Interviewer: A lone tryptophan sits in a helix at the binding site of our target, a bacterial DUF6378 domain-containing protein.

The target sequence is: MTNKRAECLDKAKECVCQSRESDHGSPEDSFKTIASLWTGYLDKTVTPTDVCMMMALLKVARVKTGHGKDDSFIDLAGYAACGMEVNRRADRLEQIQEIAEVSYE

The starting nanobody is: ELQLVESGGGLVQAGGSLTVSCAASGDISSINSWGWSRQAPGKERELVAEIILGRKIKYADTVKGRFTISRDNAKNTLYLQMNSLKPEDTAMYYCAAAQFHKFWASLHWGQGTQVTVSG

Here is the predicted structure of the unmutated complex.
Amino acid sequence: MTNKRAECLDKAKECVCQSRESDHGSPEDSFKTIASLWTGYLDKTVTPTDVCMMMALLKVARVKTGHGKDDSFIDLAGYAACGMEVNRRADRLEQIQEIAEVSYE
Amino acid sequence: ELQLVESGGGLVQAGGSLTVSCAASGDISSINSWGWSRQAPGKERELVAEIILGRKIKYADTVKGRFTISRDNAKNTLYLQMNSLKPEDTAMYYCAAAQFHKFWASLHWGQGTQVTVSG
């Protein structure tokens, strides 16, 4: 029995939970790094949650244009999952401060 | 795997100039940030200069006007031209790059090149 909803969620889980052979850090650390660089590029604060949401919007746009259908839905689900993990309301000020410190280390 | 190799460090007199280089090889795709950090003995590593997304250049306040970062895309090489050097610029200079993947980022460092400013 082929269930496309289950397939999408299973593949998204595999993508975002896949272990790395060369210890490159946690997913949370990765989105902090991306946010720090985007903040430096834009000269406006970008949080890890903002990164996840902007990437999700990119995947929505790719679905709209017909490019990478299955992959776009899988990636969209992945960024939603990453977004949930990094989106901690009590920690938002700390996230901004950590991004600034990473930029200057 | 992305590999970064620095070169060009050395001993220079205060007021002098020096250029350090960083050659990138291996998996050079998806470099979103490429720059220089330095670490003096007993101090924390500090960001010196950075090119973000191949367009935005940022400098630490302590080096603005004296240092210039640039890249040669044909040679996959990053440069740091250091002018008006001061003893306070003495440090190990590290090349660093951030690569972005779908759900992960990786941070890569070279082994460093020593810059020593006398006087």

Designer: All structures and binding outcomes here are computed, and none is measured. Numbering runs sequentially along each chain, without an antibody scheme. Substitutions are always in the binder, and each candidate builds on the baseline, which changes only when a candidate beats it.

Interviewer: Can you tell me whether K58N with A105V improves or worsens binding?

Designer: It improves predicted binding, and both enter the baseline. In CDR3, V105 keeps the backbone hydrogen bond to target S30 and extends its packing from S30 and I34 to T33. In CDR2, N58 trades a salt bridge with target D43 for a hydrogen bond to the G40 backbone. This pair alone cannot show which helps.

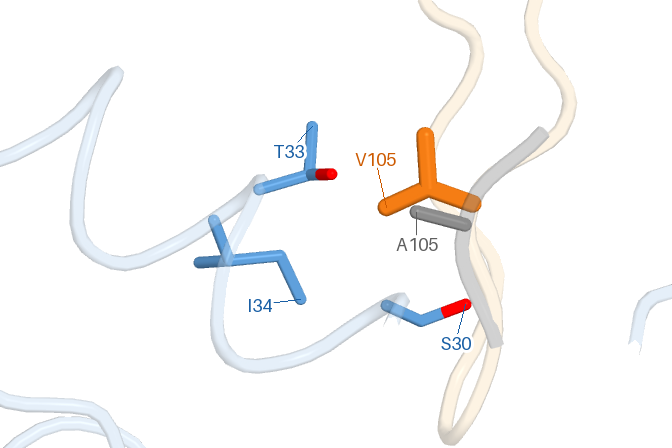
A105V is shown with the old side chain gray, the new one orange, and target S30, T33 and I34 blue. Only one of the repeated predictions is pictured each time, with dashes for its possible hydrogen bonds; only those that persist from model to model count as bonds in the text.

Interviewer: Do L53W and A98R damage binding?

Designer: They do; predicted binding suffers badly. W53 in CDR2 adds target W38 to its Y41 contact, while R98 in CDR3 reaches target T33, S103 and Y104. Binder N58 loses its hydrogen bond. The added contacts don't explain so large a drop.

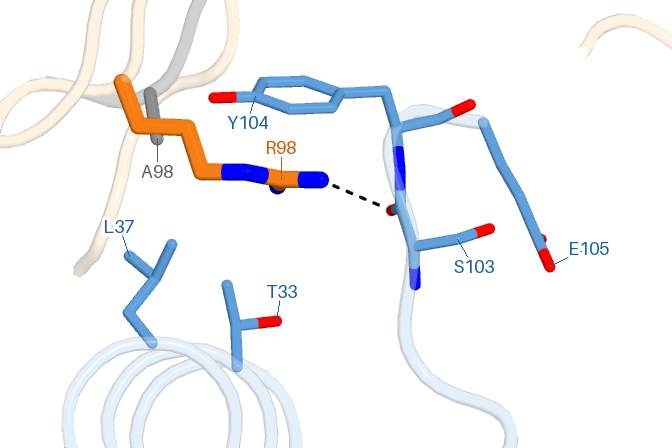
A98R is shown with target T33, L37, S103 and Y104.

Interviewer: Any binding penalty from K56H, W104M and L107Y?

Designer: Yes, a heavy predicted penalty, with no reliable placement of the binder. In the baseline, K56 pairs with target D43, W104 spreads across target C15, V16, R20, H24 and P27, and L107 meets the target's C-terminal end. Disturbing any of these could be responsible.

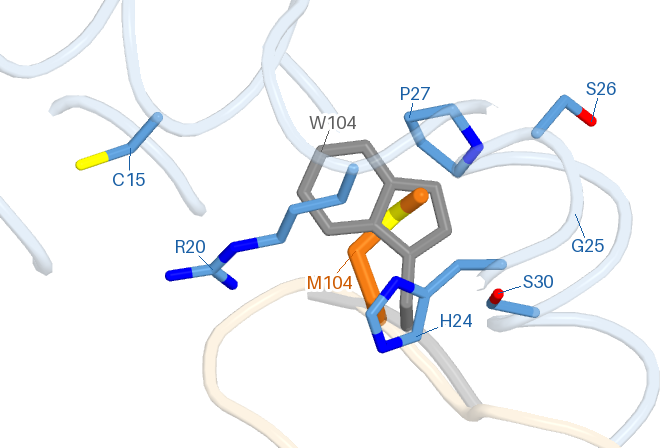
W104M is shown with target C15, R20, H24 and P27.

Interviewer: Does N58K favour binding or disfavour it?

Designer: The prediction favours it, so K58 joins the baseline. Lysine regains the salt bridge with target D43, suggesting that a positive charge suits this acidic spot better than a neutral amide. Binder N32 also gains contacts with target I34 and W38. Only A105V now differs from the start, so valine earns credit too.

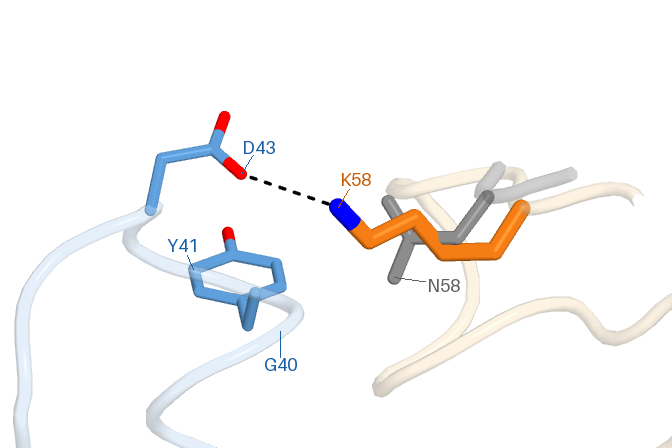
N58K is shown with target G40, Y41 and D43.

Interviewer: Does W104S reduce affinity?

Designer: Yes, predicted affinity falls sharply. In this baseline, the tryptophan covers target C15, V16, Q18, H24 and P27 and hydrogen-bonds to the G25 backbone. Serine touches only H24, and the binder shifts. It is probably too small to cover this patch.

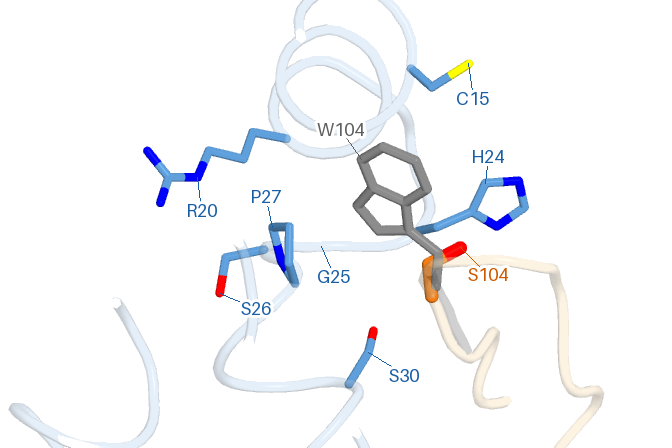
W104S is shown with target C15, H24, G25 and P27.

Interviewer: Do K58N, F100M and W104L improve or worsen binding?

Designer: They greatly worsen modelled binding. F100 in CDR3 fills a hydrophobic pocket of target F31, I34, W38, V51 and M55, where methionine reaches only I34 and M55. L104 keeps just target P27, and N58 gives up the salt bridge. The blame can't be divided.

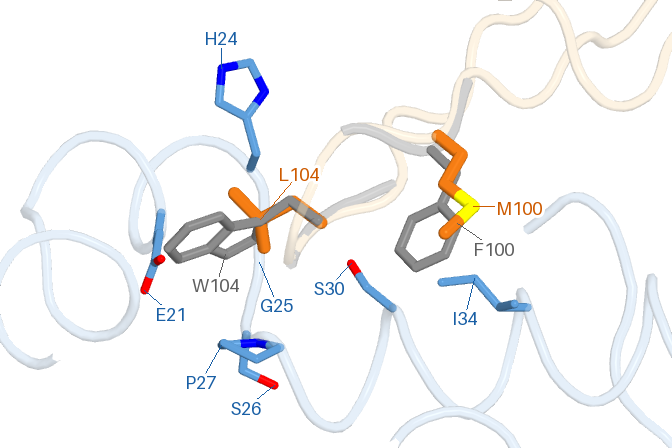
W104L and F100M are shown with target H24, P27 and I34.

Interviewer: Assess whether K56R with W104Y damages binding.

Designer: It does; computed binding suffers severely. R56 keeps the salt bridge with target D43 but loses the hydrogen bond to the G40 backbone. The new tyrosine rests on target S19 and H24, a narrower footprint than tryptophan's. Either could matter.

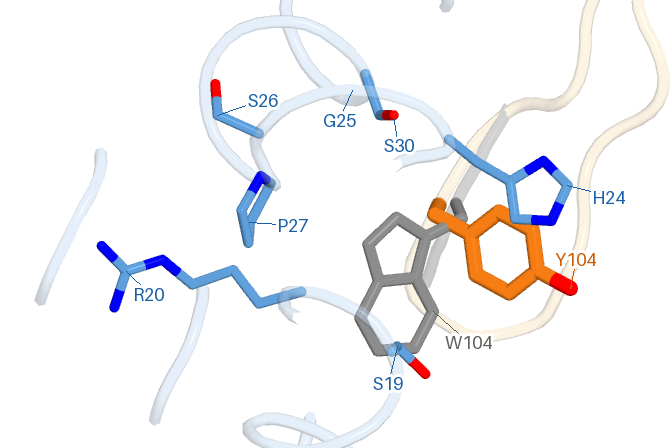
W104Y is shown with target S19, H24 and P27.

Interviewer: Any penalty from W104H and V105L?

Designer: Yes, a predicted penalty. H104 leaves the tryptophan's broad patch to hydrogen-bond with target S19, while L105 preserves valine's contacts. Binder F100 also slips from target W38 and V51. Lost packing is a plausible cause, though neither substitution is isolated.

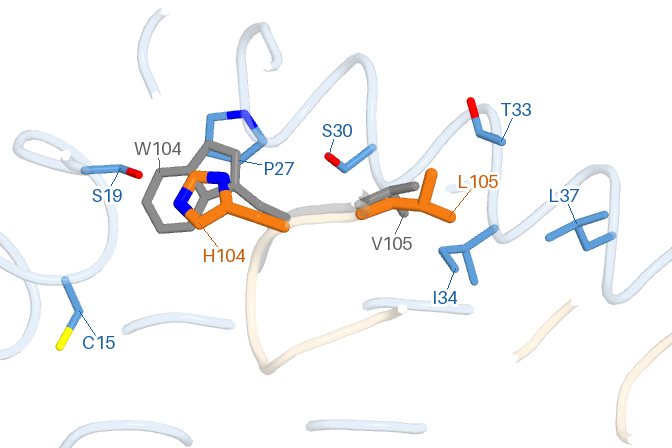
W104H and V105L are shown with target S19, S30, T33 and I34.

Interviewer: Do N32R, I52Y and R55G favour binding or disfavour it?

Designer: They strongly disfavour it in the prediction, which finds no dependable binding arrangement. N32 in CDR1 normally hydrogen-bonds to target W38, and I52 in CDR2 lies against target L37, G40 and Y41. Bulkier replacements may crowd that helix. Binder R55 has little contact to lose.

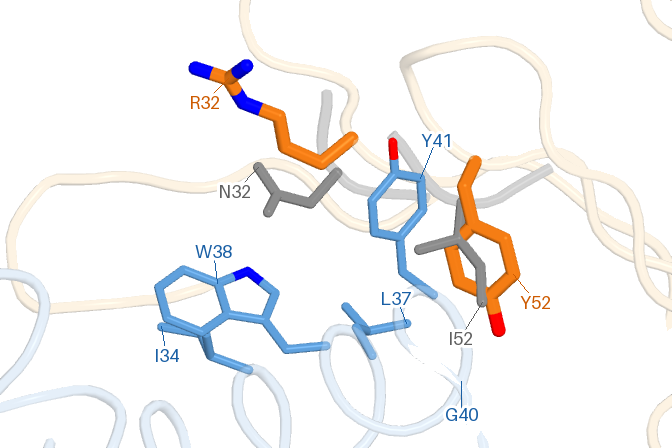
I52Y and N32R are shown with target L37, W38, G40 and Y41.

Interviewer: Does K56R alone reduce affinity?

Designer: Yes, expected affinity drops steeply. Arginine still meets target Y41 and D43, but loses lysine's hydrogen bonds to the G40 and Y41 backbones. Binder N32 and F100 both let go of target W38. Charge is conserved, so lysine's compact tip probably fits this helix end better than arginine's broad one.

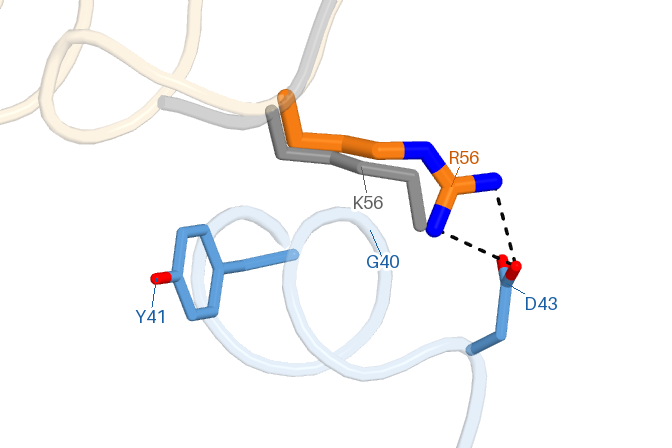
K56R is shown with target G40, Y41 and D43.

Interviewer: Is binding better or worse with F100V, K102H and V105H?

Designer: Far worse, as modelled, and the binder's position becomes uncertain. Baseline K102 forms a salt bridge with target D75, which a mostly neutral histidine would struggle to keep. The other substitutions remove the pocket-filling ring and put a polar ring where valine meets target T33 and I34. All three are suspects.

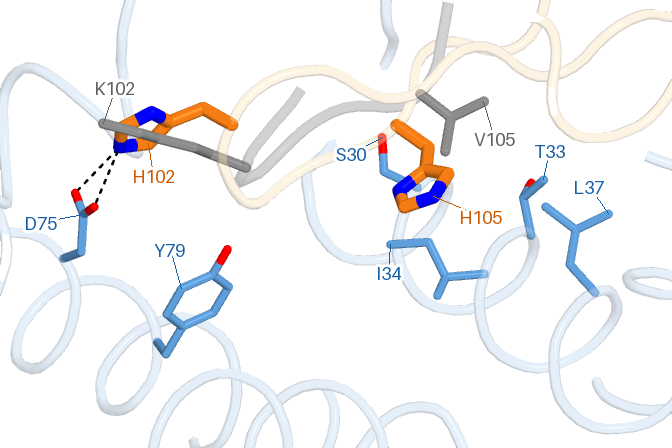
V105H and K102H are shown with target S30, I34, D75 and Y79.

Interviewer: Do E50Y and F100V damage binding?

Designer: They do; predicted binding suffers greatly. Of the target pocket, V100 reaches only I34, and the binder moves. In CDR2, glutamate grazes target L37, whereas Y50 finds no lasting partner. An underfilled pocket seems likely, although the tyrosine may contribute.

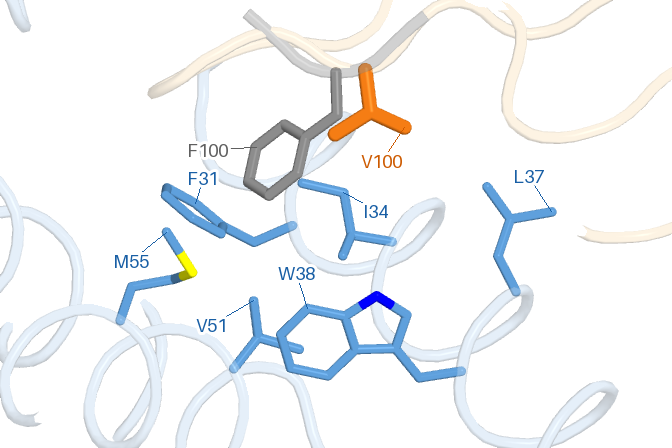
F100V is shown with target F31, I34, W38, V51 and M55.

Interviewer: Any binding cost from L53W, K56V and W104T?

Designer: Yes, a large predicted cost, and no trustworthy complex emerges. Valine cannot reproduce lysine's salt bridge with target D43, threonine offers much less surface than tryptophan near target H24 and P27, and W53 adds bulk where leucine meets target Y41. Their separate effects are unknown.

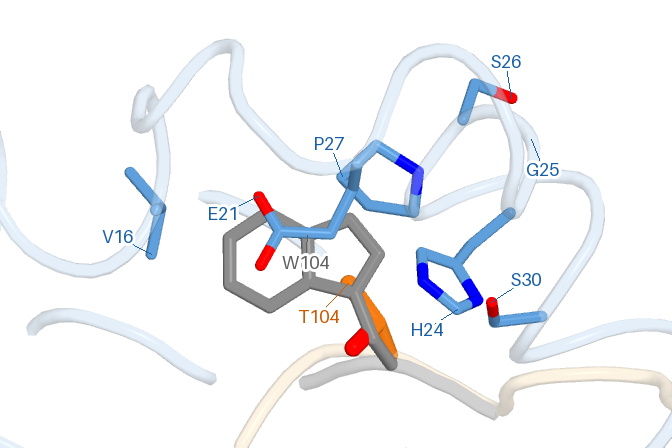
W104T is shown with target V16, H24, G25 and P27.

Interviewer: Do K58H, K102I and V105H favour binding or disfavour it?

Designer: They heavily disfavour computed binding, leaving no convincing fit. The lysines that pair with target D43 and D75 from these positions go together, along with the valine against target I34. Lost charge pairing may matter, but that is inferred from the old contacts alone.

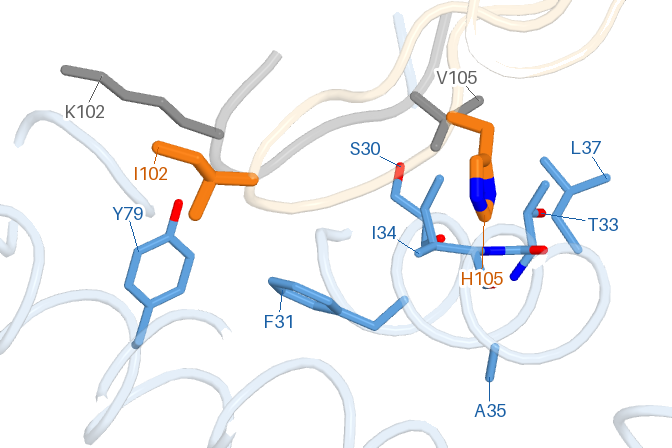
V105H and K102I are overlaid on the baseline pose, with target S30, T33, I34 and Y79.

Interviewer: Do R55I and L107E reduce affinity?

Designer: No, predicted affinity seems steady, and the baseline stays. I55 rests against target Y41, which arginine only brushes, while binder K56 loses its hydrogen bond there. Neither residue at binder position 107 makes lasting target contact, which may explain the tolerance.

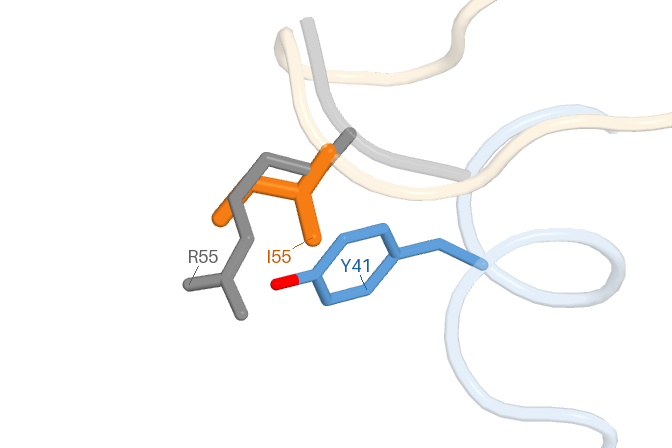
R55I is shown with target Y41.

Interviewer: Do W34F, W104F and V105A improve or worsen binding?

Designer: They worsen it greatly in the prediction. F104 moves to target S19 and D23, and its ring cannot donate tryptophan's hydrogen bond. A105 keeps valine's partners with less bulk. Binder position 34 makes no steady target contact, so any effect there is probably indirect.

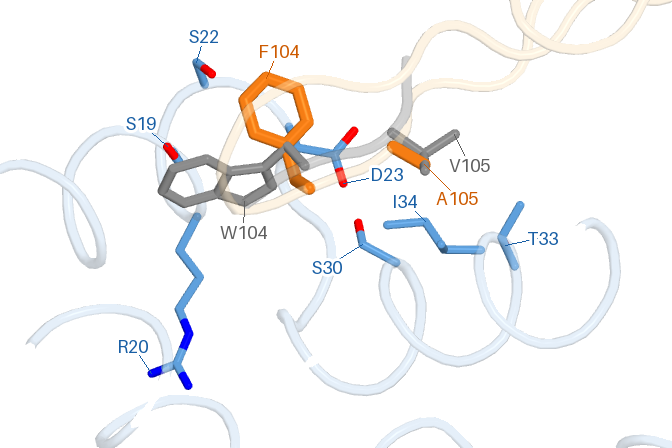
W104F and V105A are shown with target S19, D23, S30 and I34.

Interviewer: Assess whether H101D with W104Y damages binding.

Designer: It doesn't; modelled binding is about the same, and the baseline stands. Here tyrosine hydrogen-bonds to the target C15 backbone and lies along H24 to P27, while binder D101 has no stable partner. Tyrosine can apparently serve in this context, and K56R may account for the earlier pair's decline.

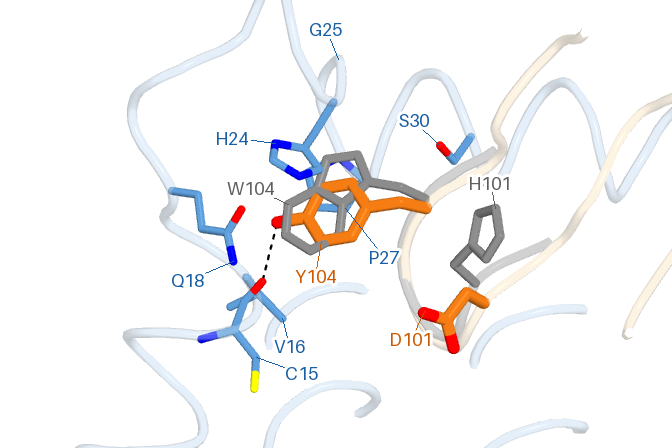
W104Y and H101D are shown with target C15, H24, G25 and P27.

Interviewer: Any penalty from I28L, A98I and L107H?

Designer: None; it's a predicted bonus, and all three enter the baseline. Where alanine hardly reaches target L37, I98 packs against both T33 and L37. Binder L28 and H107 make no sustained target contact, while V105 loses target T33 and K56 loses a hydrogen bond. Hydrophobic filling at 98 is a plausible cause, but isn't isolated.

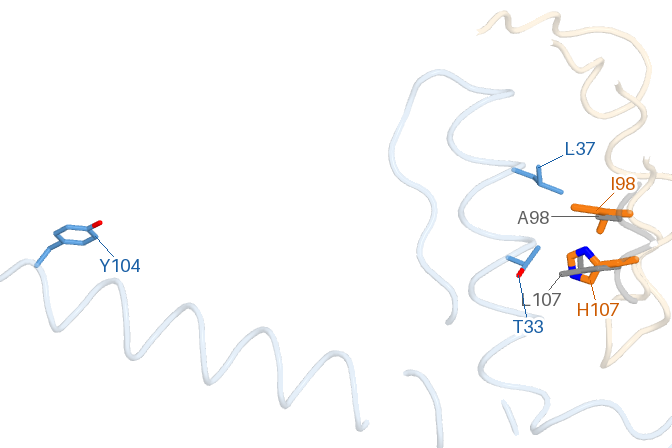
A98I and L107H are shown with target T33, L37 and Y104.

Interviewer: Do E50L and F103H favour binding or disfavour it?

Designer: They strongly disfavour predicted binding, with no settled binding mode. F103 in CDR3 nestles among target C15, V16, D75, G78 and Y79, and a smaller, more polar histidine probably suits that largely nonpolar hollow poorly. E50L may also contribute.

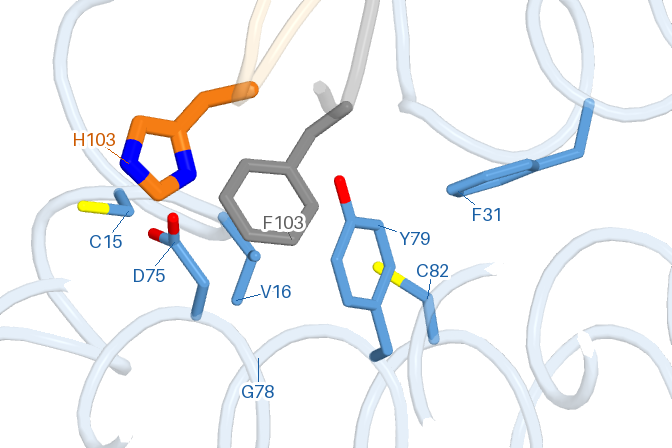
F103H is overlaid on the baseline pose, with target C15, V16, G78 and Y79.

Interviewer: Which design ranks best overall?

Designer: The one carrying I28L, A98I, A105V and L107H. Its predicted binding is far better than the start's, and its interface is modelled with confidence.

Its sequence is: ELQLVESGGGLVQAGGSLTVSCAASGDLSSINSWGWSRQAPGKERELVAEIILGRKIKYADTVKGRFTISRDNAKNTLYLQMNSLKPEDTAMYYCAAIQFHKFWVSHHWGQGTQVTVSG

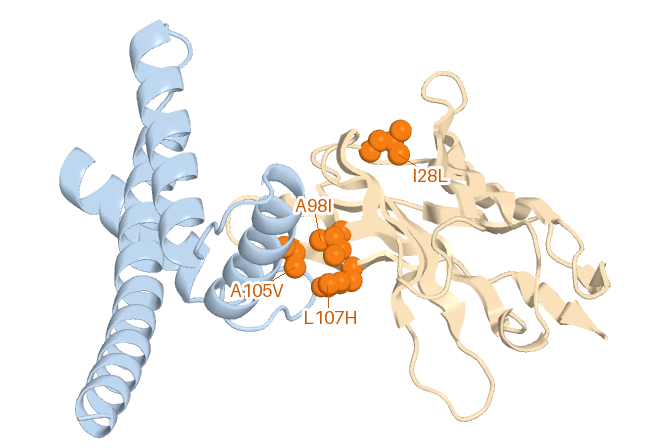
The whole final complex shows the target in pale blue and the binder in pale orange, with side chains that differ from the start as orange spheres.

Interviewer: What does this target want from a binder?

Designer: The predictions favour an aromatic CDR3, with F100 in the pocket beside target W38, F103 against target V16 and Y79, and tryptophan at 104 by target H24, though tyrosine serves in one context. They also favour branched hydrophobic side chains along the target helix from S30 to L37: valine at 105 and probably isoleucine at 98.

Around that core, they favour lysines at 56 and 58 for target D43 and at 102 for target D75, with binder N32 hydrogen-bonding to target W38, and binder I52 and L53 covering target Y41. They argue against serine at 104 and even the conservative arginine at 56. Combined substitutions also caution, less directly, against shrinking F100 or putting histidine at 102, 103 or 105.